Interviewer: What is the target?

Designer: YhcF, a DNA-binding transcriptional regulator of the GntR family from Actinomycetes, possibly just one domain of it. The site is mostly helical, with neighbouring loops and the N-terminus.

Interviewer: The target sequence is: MFDGPEPIYIQIAEYLRREVLSEALGPGDQVMSTTQFATSYRINPATAAKAFTILVDEGVLEKRRGLGMFVTEGARHRLLEQRRAAFFTDRLDPVLAEARSLGLDPQTLIDHIRKGGAP

The starting nanobody, numbered sequentially along its chain, is: EVQLQASGGGLVQPGGSLRLSCAASGITSGIAYMSWYRQAPGKQREVVATIFSGGFTMYQDSVEGRFTISRDMAKNTVYLQMNSLKPEDTAVYFCNAREEYDPVTAYWGQGTQVTVSS

Predicted complex (target, then binder):
């Protein structure tokens, strides 16, 4: 079961984003249906449809009338750009806030980043 | 170094059964999910079944009710029990794993051939 703390539709959307980011789903591939999610989870098909709507709004999926949902041509690029743009606020800044509370000065962090590699 | 070792393929008659296994090693940040994919000659690779860290499973429509994905958490091993096999299940089967904190990298095992012929 999708058993994380987030709503199920967020978890479905993240699963599909990872499939696209890893190239397990490529441009033009058809994604699994709301029926597959409903059958497997016994969840409301509207929940799966909400996840698909999010991905359409992000430009990751497109509806092809009568055929279903497909990965867009630029999906992976858009997802990478989105992840890069959000990296500082979502991943790095919280870690930097913790480092400040622990008394680590910026130069210590910079030196750590520069460690490794032979001269 | 993440390594996936898949095994259990073979030749069976229609209606027969096979059990695939895939052991993962070298994963340090936890597994988000593991999947079985298959690729028939001249066809695109397709997902067959997935099991998430919380135990949720998903199946391709054509195998639901016939295939069962399961796992042994202690061994980081996933299994695919394939029952009521059909000629159209003939393919190379690949296992795949995703780490919890790496949204981009997929780790692939070597393929194992499943052949269903009369």
């Amino acid at each position: 079961m999708f058993d994380g703390p987030e709503p199920i539709y967020i978890q479905i959307a993240e699963y599909l984003r990872r499939e696209v980011l890893s190239e397990a789903l490529g441009p033009g591939d058809q994604v699994m249906s709301t029926t597959q999610f409903a059958t497997s989870y016994r969840i409301n098909p509207a929940t799966a449809a909400k996840a698909f709507t999010i991905l359409v709004d992000e430009g990751v999926l497109e509806k092809r009338r009568g055929l279903g949902m497909f990965v867009t041509e630029g999906a992976r690029h858009r997802l990478l750009e989105q992840r890069r743009a959000a990296f500082f606020t979502d991943r790095l800044d919280p870690v930097l806030a913790e480092a400040r509370s622990l008394g680590l000065d910026p130069q210590t962090l910079i030196d750590h980043i520069r460690k490794g590699g032979a001269p | 170094e993440v390594q996936l070792q898949a095994s259990g393929g073979g030749l069976v008659q229609p209606g027969g059964s096979l059990r695939l296994s895939c052991a993962a090693s070298g994963i340090t940040s936890g597994i988000a999910y593991m999947s079985w994919y298959r690729q028939a000659p001249g066809k695109q690779r397709e997902v067959v079944a997935t099991i998430f860290s919380g135990g949720f499973t998903m199946y391709q429509d054509s195998v639901e009710g016939r295939f069962t994905i399961s796992r042994d958490m202690a061994k980081n091993t996933v299994y695919l029990q394939m029952n009521s096999l059909k000629p159209e299940d003939t393919a190379v089967y690949f296992c795949n794993a995703r780490e919890e904190y790496d949204p981009v990298t997929a780790y692939w095992g070597q393929g194992t051939q499943v052949t269903v012929s009369s």

How do they meet?

Designer: Every structure and binding effect here is a computed estimate, not a measurement. The binder's Tyr33, Tyr37 and Arg98 converge on target Glu19. CDR2 covers target Phe2, Tyr15, Phe37 and Tyr41, while the CDR3 backbone hydrogen-bonds to target Arg18.

Interviewer: Is the Y33R, Y101D variant predicted to bind more tightly, and so worth synthesizing?

Designer: No, it is predicted to bind far worse, and no reliable complex emerges. In CDR1, Tyr33 lies against target Tyr15, Arg18 and Glu19 and hydrogen-bonds to Glu19. Arginine loses the ring and may repel Arg18. Tyr101 in CDR3 only grazes target Arg91.

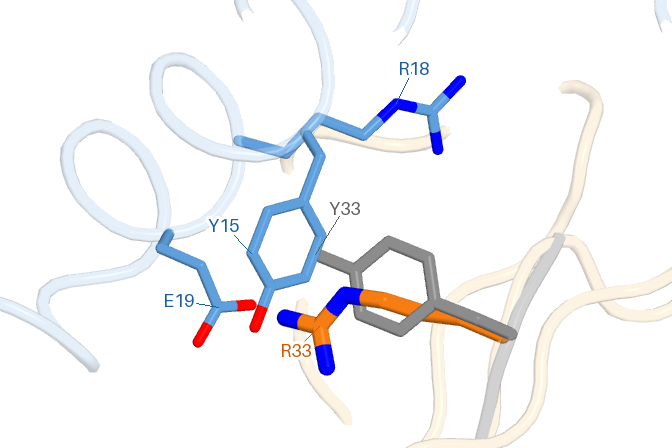
Y33R overlaid on the earlier pose by target Tyr15, Arg18 and Glu19, with the old side chain gray, the new orange and target residues blue. Here and below, any dashes link polar atoms that lie close in one sampled model; the text follows the consensus of the predictions, so the two can differ.

Interviewer: Are Y33F, G54L and R98Y expected to make the binder stickier?

Designer: No, it is modelled as much less sticky, with no trustworthy placement. Two links to target Glu19 disappear, the Tyr33 hydroxyl and the Arg98 salt bridge. Leucine also adds bulk in CDR2, where Gly54 skims target Met1 and Asp3.

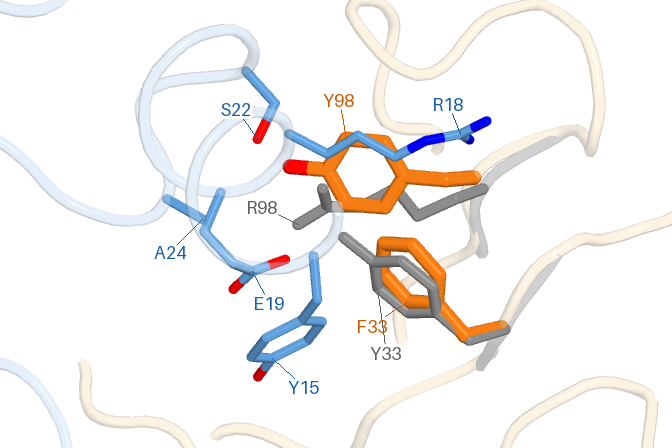
Y33F and R98Y overlaid on the earlier pose near target Tyr15, Glu19 and Ser22.

Interviewer: What is the expected affinity change for Y33I with D102E?

Designer: A large predicted decrease, and the docking is uncertain. Binder Asp102 hardly reaches target Arg18, and glutamate keeps its charge. I suspect isoleucine more, since it offers neither a flat ring nor a hydrogen bond.

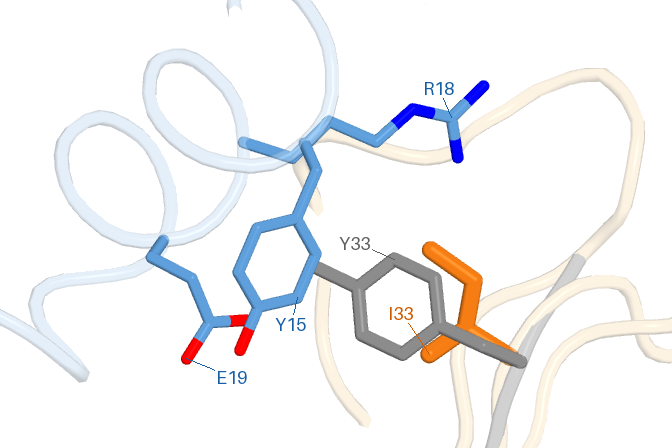
Y33I overlaid on the earlier pose beside target Tyr15, Arg18 and Glu19.

Interviewer: Briefly: F56W, P103S, V104L and binding?

Designer: They are predicted to impair it severely, leaving no dependable pose. Binder Phe56 rests against target Phe2 and Tyr41, where tryptophan may be too large. Serine may also loosen CDR3, where Pro103 meets target Arg83 and Val104 brushes target Leu21 and Leu80.

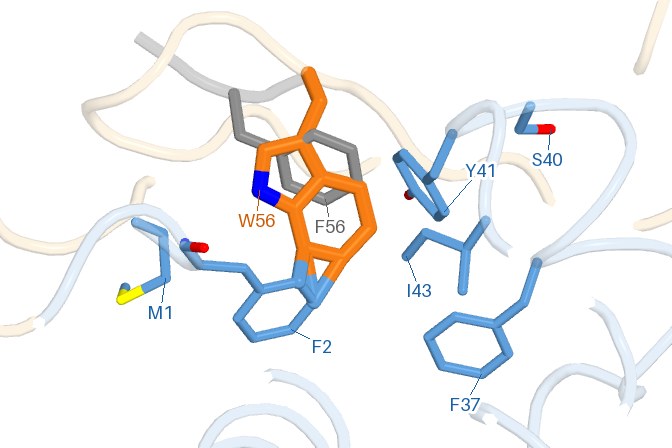
F56W near target Phe2, Phe37 and Tyr41.

Interviewer: Would G54N with V104I be worth making?

Designer: No, it is predicted to bind worse, though the drop is smaller. The placement is again unreliable. Both original residues touch the target only lightly, so the contacts don't explain it.

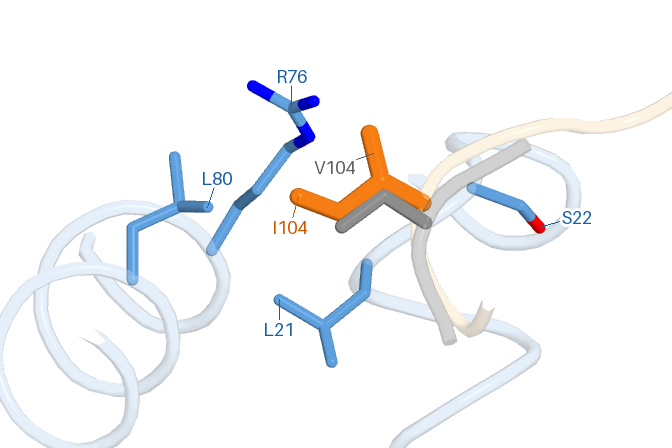
V104I among target Leu21, Ser22, Arg76 and Leu80.

Interviewer: Are Y33F, R98F and Y101D predicted to make it stickier?

Designer: No, it is expected to be far less sticky, without a credible complex. Neither phenylalanine can hydrogen-bond to target Glu19, which may leave its carboxylate short of partners. Any attraction between Asp101 and target Arg91 seems not to compensate.

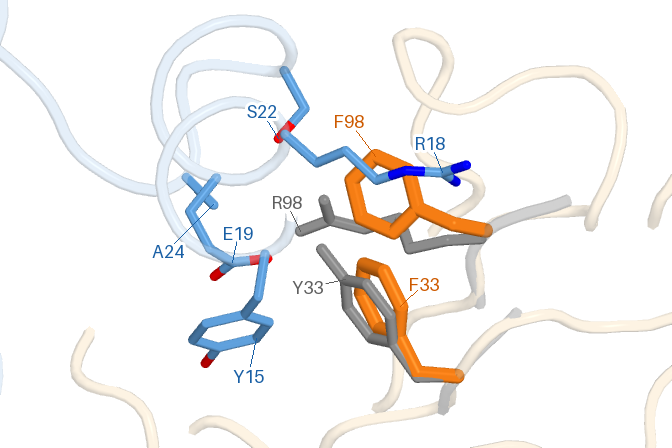
Y33F and R98F overlaid on the earlier pose near target Arg18, Glu19 and Ser22.

Interviewer: How is affinity expected to respond to Y33L with G54N?

Designer: With a steep predicted fall, and no settled pose. Leucine keeps some hydrophobic bulk but cannot bond to target Glu19. Asn54 has already appeared in a variant predicted to be weaker, so it may share the blame.

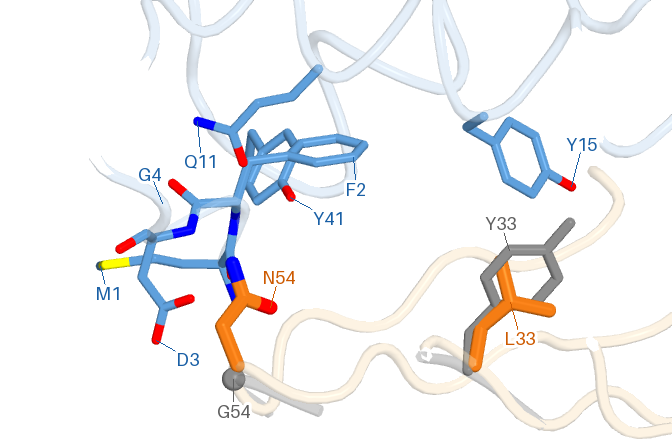
Y33L and G54N overlaid on the earlier pose near target Met1, Asp3 and Tyr15.

Interviewer: In short, R98S with Y101W?

Designer: Binding is predicted to improve, making this the best design so far. Arg98 gives up its salt bridge to target Glu19 and hydrogen bond to Ser22, and Ser98 bonds to target Arg18 instead. The broader Trp101 lies against target Arg91, a favorable pairing of ring and cation. Binder Pro103 and Val104 also settle onto target Arg18 and Leu21, respectively. Either change could drive the gain, but the salt bridge appears dispensable.

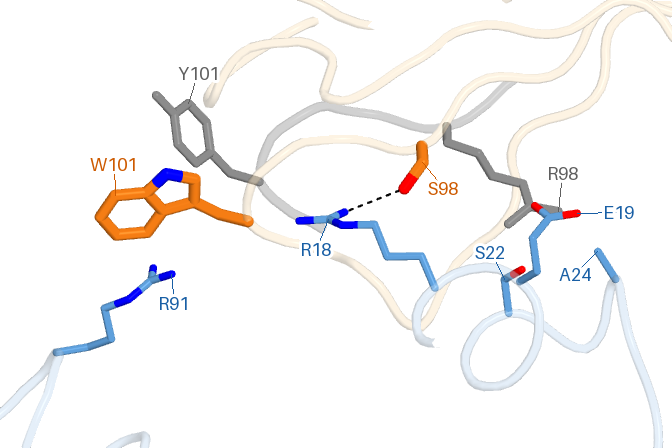
R98S and Y101W with target Arg18, Glu19, Ser22 and Arg91.

Interviewer: Building on that, is Y33V with Y59W worth synthesizing?

Designer: No, it is expected to bind much worse, and its position is unresolved. Valine is short and nonpolar, a poor substitute for the tyrosine reaching target Glu19. Tyr59 in CDR2 just skims target Ser40, and tryptophan's effect there is unclear.

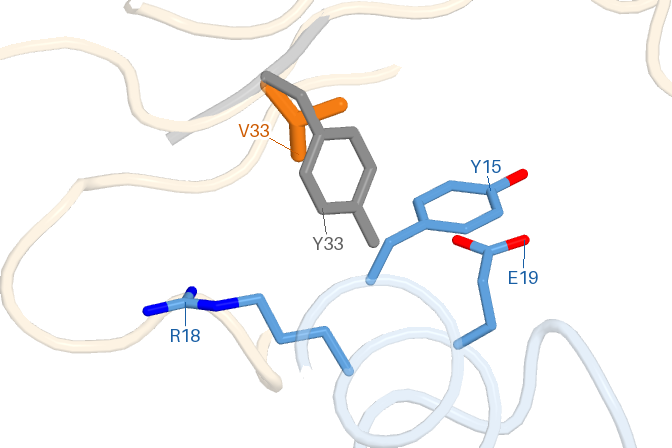
Y33V overlaid on the earlier pose by target Tyr15, Arg18 and Glu19.

Interviewer: Is Y33F with A106S expected to be stickier?

Designer: No, much less so in the prediction, with no convincing pose. Each change amounts to one hydroxyl. Position 33 loses the one bonding to target Glu19, and position 106 in CDR3 gains one where alanine touches target Ser22. The lost bond is a plausible cause, but serine could contribute.

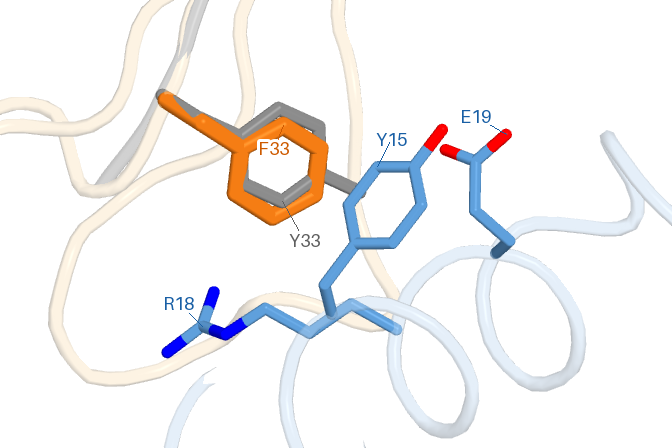
Y33F overlaid on the earlier pose against target Tyr15, Arg18 and Glu19.

Interviewer: What affinity change do you expect from F52Y, M58W and Y59N?

Designer: A large computed decrease, with the docking in doubt. Binder Phe52 contacts target Tyr15, and Met58 fits among target Tyr15, Phe37 and Tyr41. An extra hydroxyl or a rigid indole may crowd that aromatic patch, while asparagine removes the ring near target Ser40.

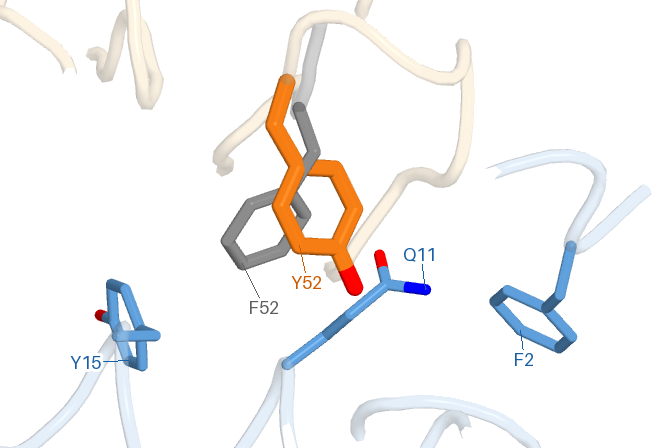
F52Y overlaid on the earlier pose near target Phe2, Gln11 and Tyr15.

Interviewer: Briefly: G54S, E99F and binding?

Designer: They improve it in the prediction, and both join the best design so far. Where glycine only brushed target Met1, Ser54 hydrogen-bonds to its backbone, as does binder Glu100. Phe99 keeps glutamate's backbone bond to target Arg18, while Trp101 loses its hold on Arg91. A small polar residue may help secure the target's N-terminus, though the two changes aren't tested apart.

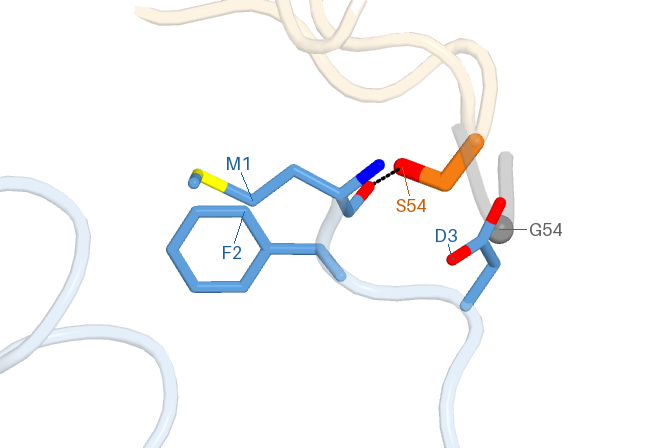
G54S beside target Met1, Phe2 and Asp3.

Interviewer: From there, does Y33F, F52Q, V104L merit synthesis?

Designer: No, it is predicted to bind far worse, and no firm pose results. Besides the lost hydroxyl at 33, glutamine replaces a ring nestled against target Met1, Phe2 and Tyr15, likely a poor trade on a nonpolar surface. Leucine may also disturb Val104's fit against target Leu80.

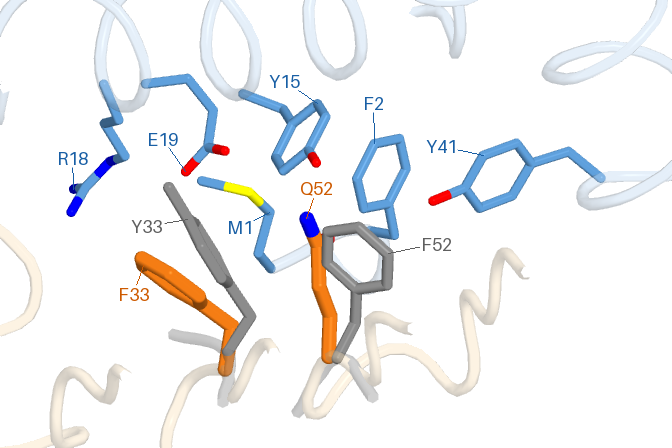
Y33F and F52Q overlaid on the earlier pose near target Met1, Phe2, Tyr15 and Glu19.

Interviewer: Are Y33F, S98H and F99E expected to add stickiness?

Designer: No, a great deal less is predicted, and the complex is uncertain. Glu99 worked in earlier designs, so suspicion falls on Phe33, which cannot bond to target Glu19, and His98, which may be too bulky to copy serine's bond to target Arg18.

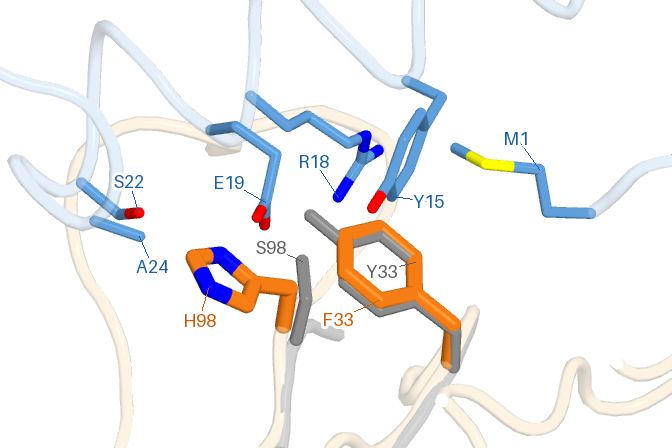
Y33F and S98H overlaid on the earlier pose near target Arg18, Glu19 and Ser22.

Interviewer: What is the expected affinity change for Y59W with P103D?

Designer: A large predicted decrease, despite new contacts. Trp59 leans on target Thr39 and Ser40, and its backbone hydrogen bond shifts from target Gln36 to Ser40. Asp103 stays against target Arg18 and turns proline's contact with Arg83 into a salt bridge, but sits near the like-charged Glu14. Binder Ala32 and Glu100 also lose target Met1. Repulsion and a looser N-terminus may outweigh the gains.

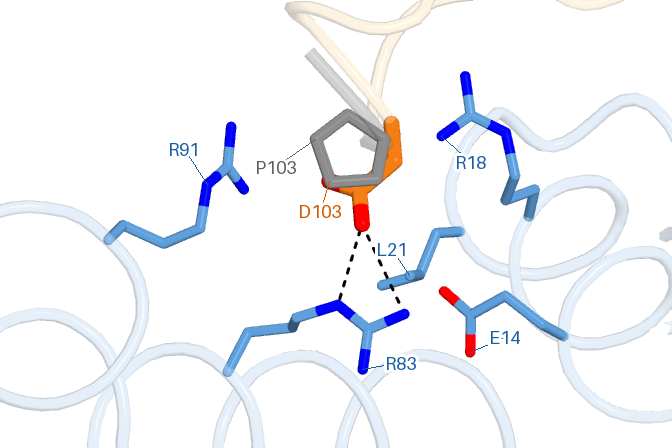
P103D among target Glu14, Arg18 and Arg83.

Interviewer: In brief, F56I, M58L and F99Q?

Designer: They are predicted to improve binding and become part of the best design so far. Ile56 still meets target Tyr41, Leu58 keeps methionine's contacts with target Tyr15, Met32, Phe37, Ser40 and Tyr41, and Gln99 retains the backbone bond to Arg18. Trp101 regains target Arg91, and Pro103 trades Arg83 for Leu21, while binder Ala32 leaves Met1. Compact branched side chains may fit better, but the contacts single out no cause.

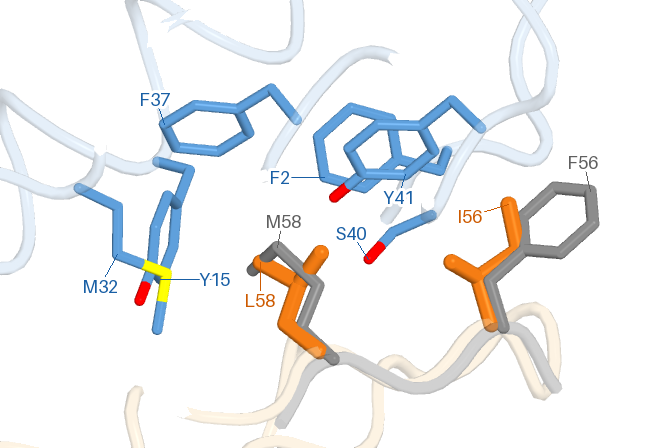
M58L and F56I against target Tyr15, Met32, Phe37 and Tyr41.

Interviewer: Is T50I with A106S on that design worth synthesizing?

Designer: No, it is expected to bind far worse, with no reliable arrangement. Thr50 in CDR2 only grazes target Tyr15, and Ala106 is now barely within reach of target Ser22, so the contacts explain little. A106S recurs here without Y33F, another reason not to blame that earlier loss on phenylalanine alone.

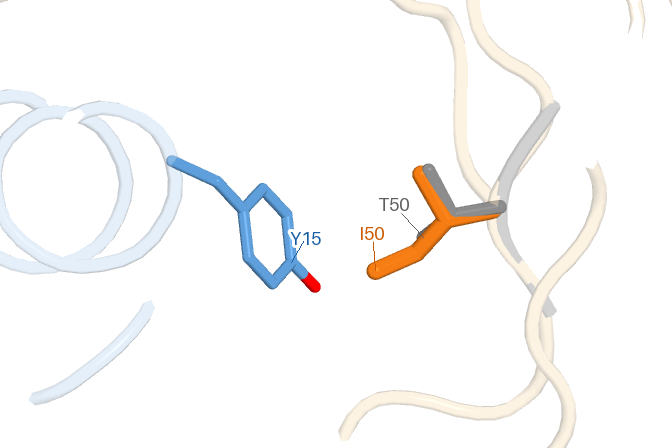
T50I overlaid on the earlier pose beside target Tyr15.

Interviewer: Which design comes out best overall?

Designer: The one carrying G54S, F56I, M58L, R98S, E99Q and Y101W, predicted to bind far better than the start, with a confidently modelled interface. Its sequence is: EVQLQASGGGLVQPGGSLRLSCAASGITSGIAYMSWYRQAPGKQREVVATIFSSGITLYQDSVEGRFTISRDMAKNTVYLQMNSLKPEDTAVYFCNASQEWDPVTAYWGQGTQVTVSS

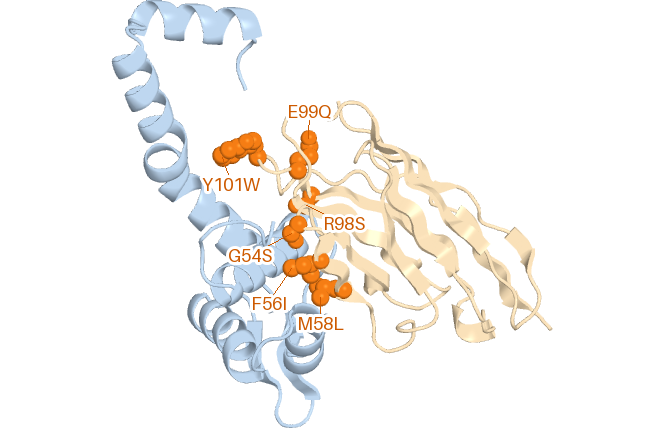
The final complex, with the target pale blue, the binder pale orange and side chains that differ from the start as orange spheres.

Interviewer: So what does this target want from a binder?

Designer: The predictions favor keeping Tyr33 and framework Tyr37 hydrogen-bonded to target Glu19. Every variant replacing Tyr33 is predicted to fare far worse, although each carries other changes too. Over the target's aromatic patch, the predictions favor Phe52 with moderate hydrophobic side chains, Ile56 and Leu58, and a small polar Ser54 at the target's N-terminus.

In CDR3, they favor Ser98 and the backbone of 99 and 100 bonding to target Arg18, with some freedom in the side chain at 99. Trp101 covers target Arg91, while Pro103 and Val104 meet target Leu21.

They argue against tryptophan at 56, 58 or 59, rings at 98, a negative charge near target Glu14, and enlarging lightly touching residues such as Thr50, Val104 and Ala106, though each warning rests on combined changes.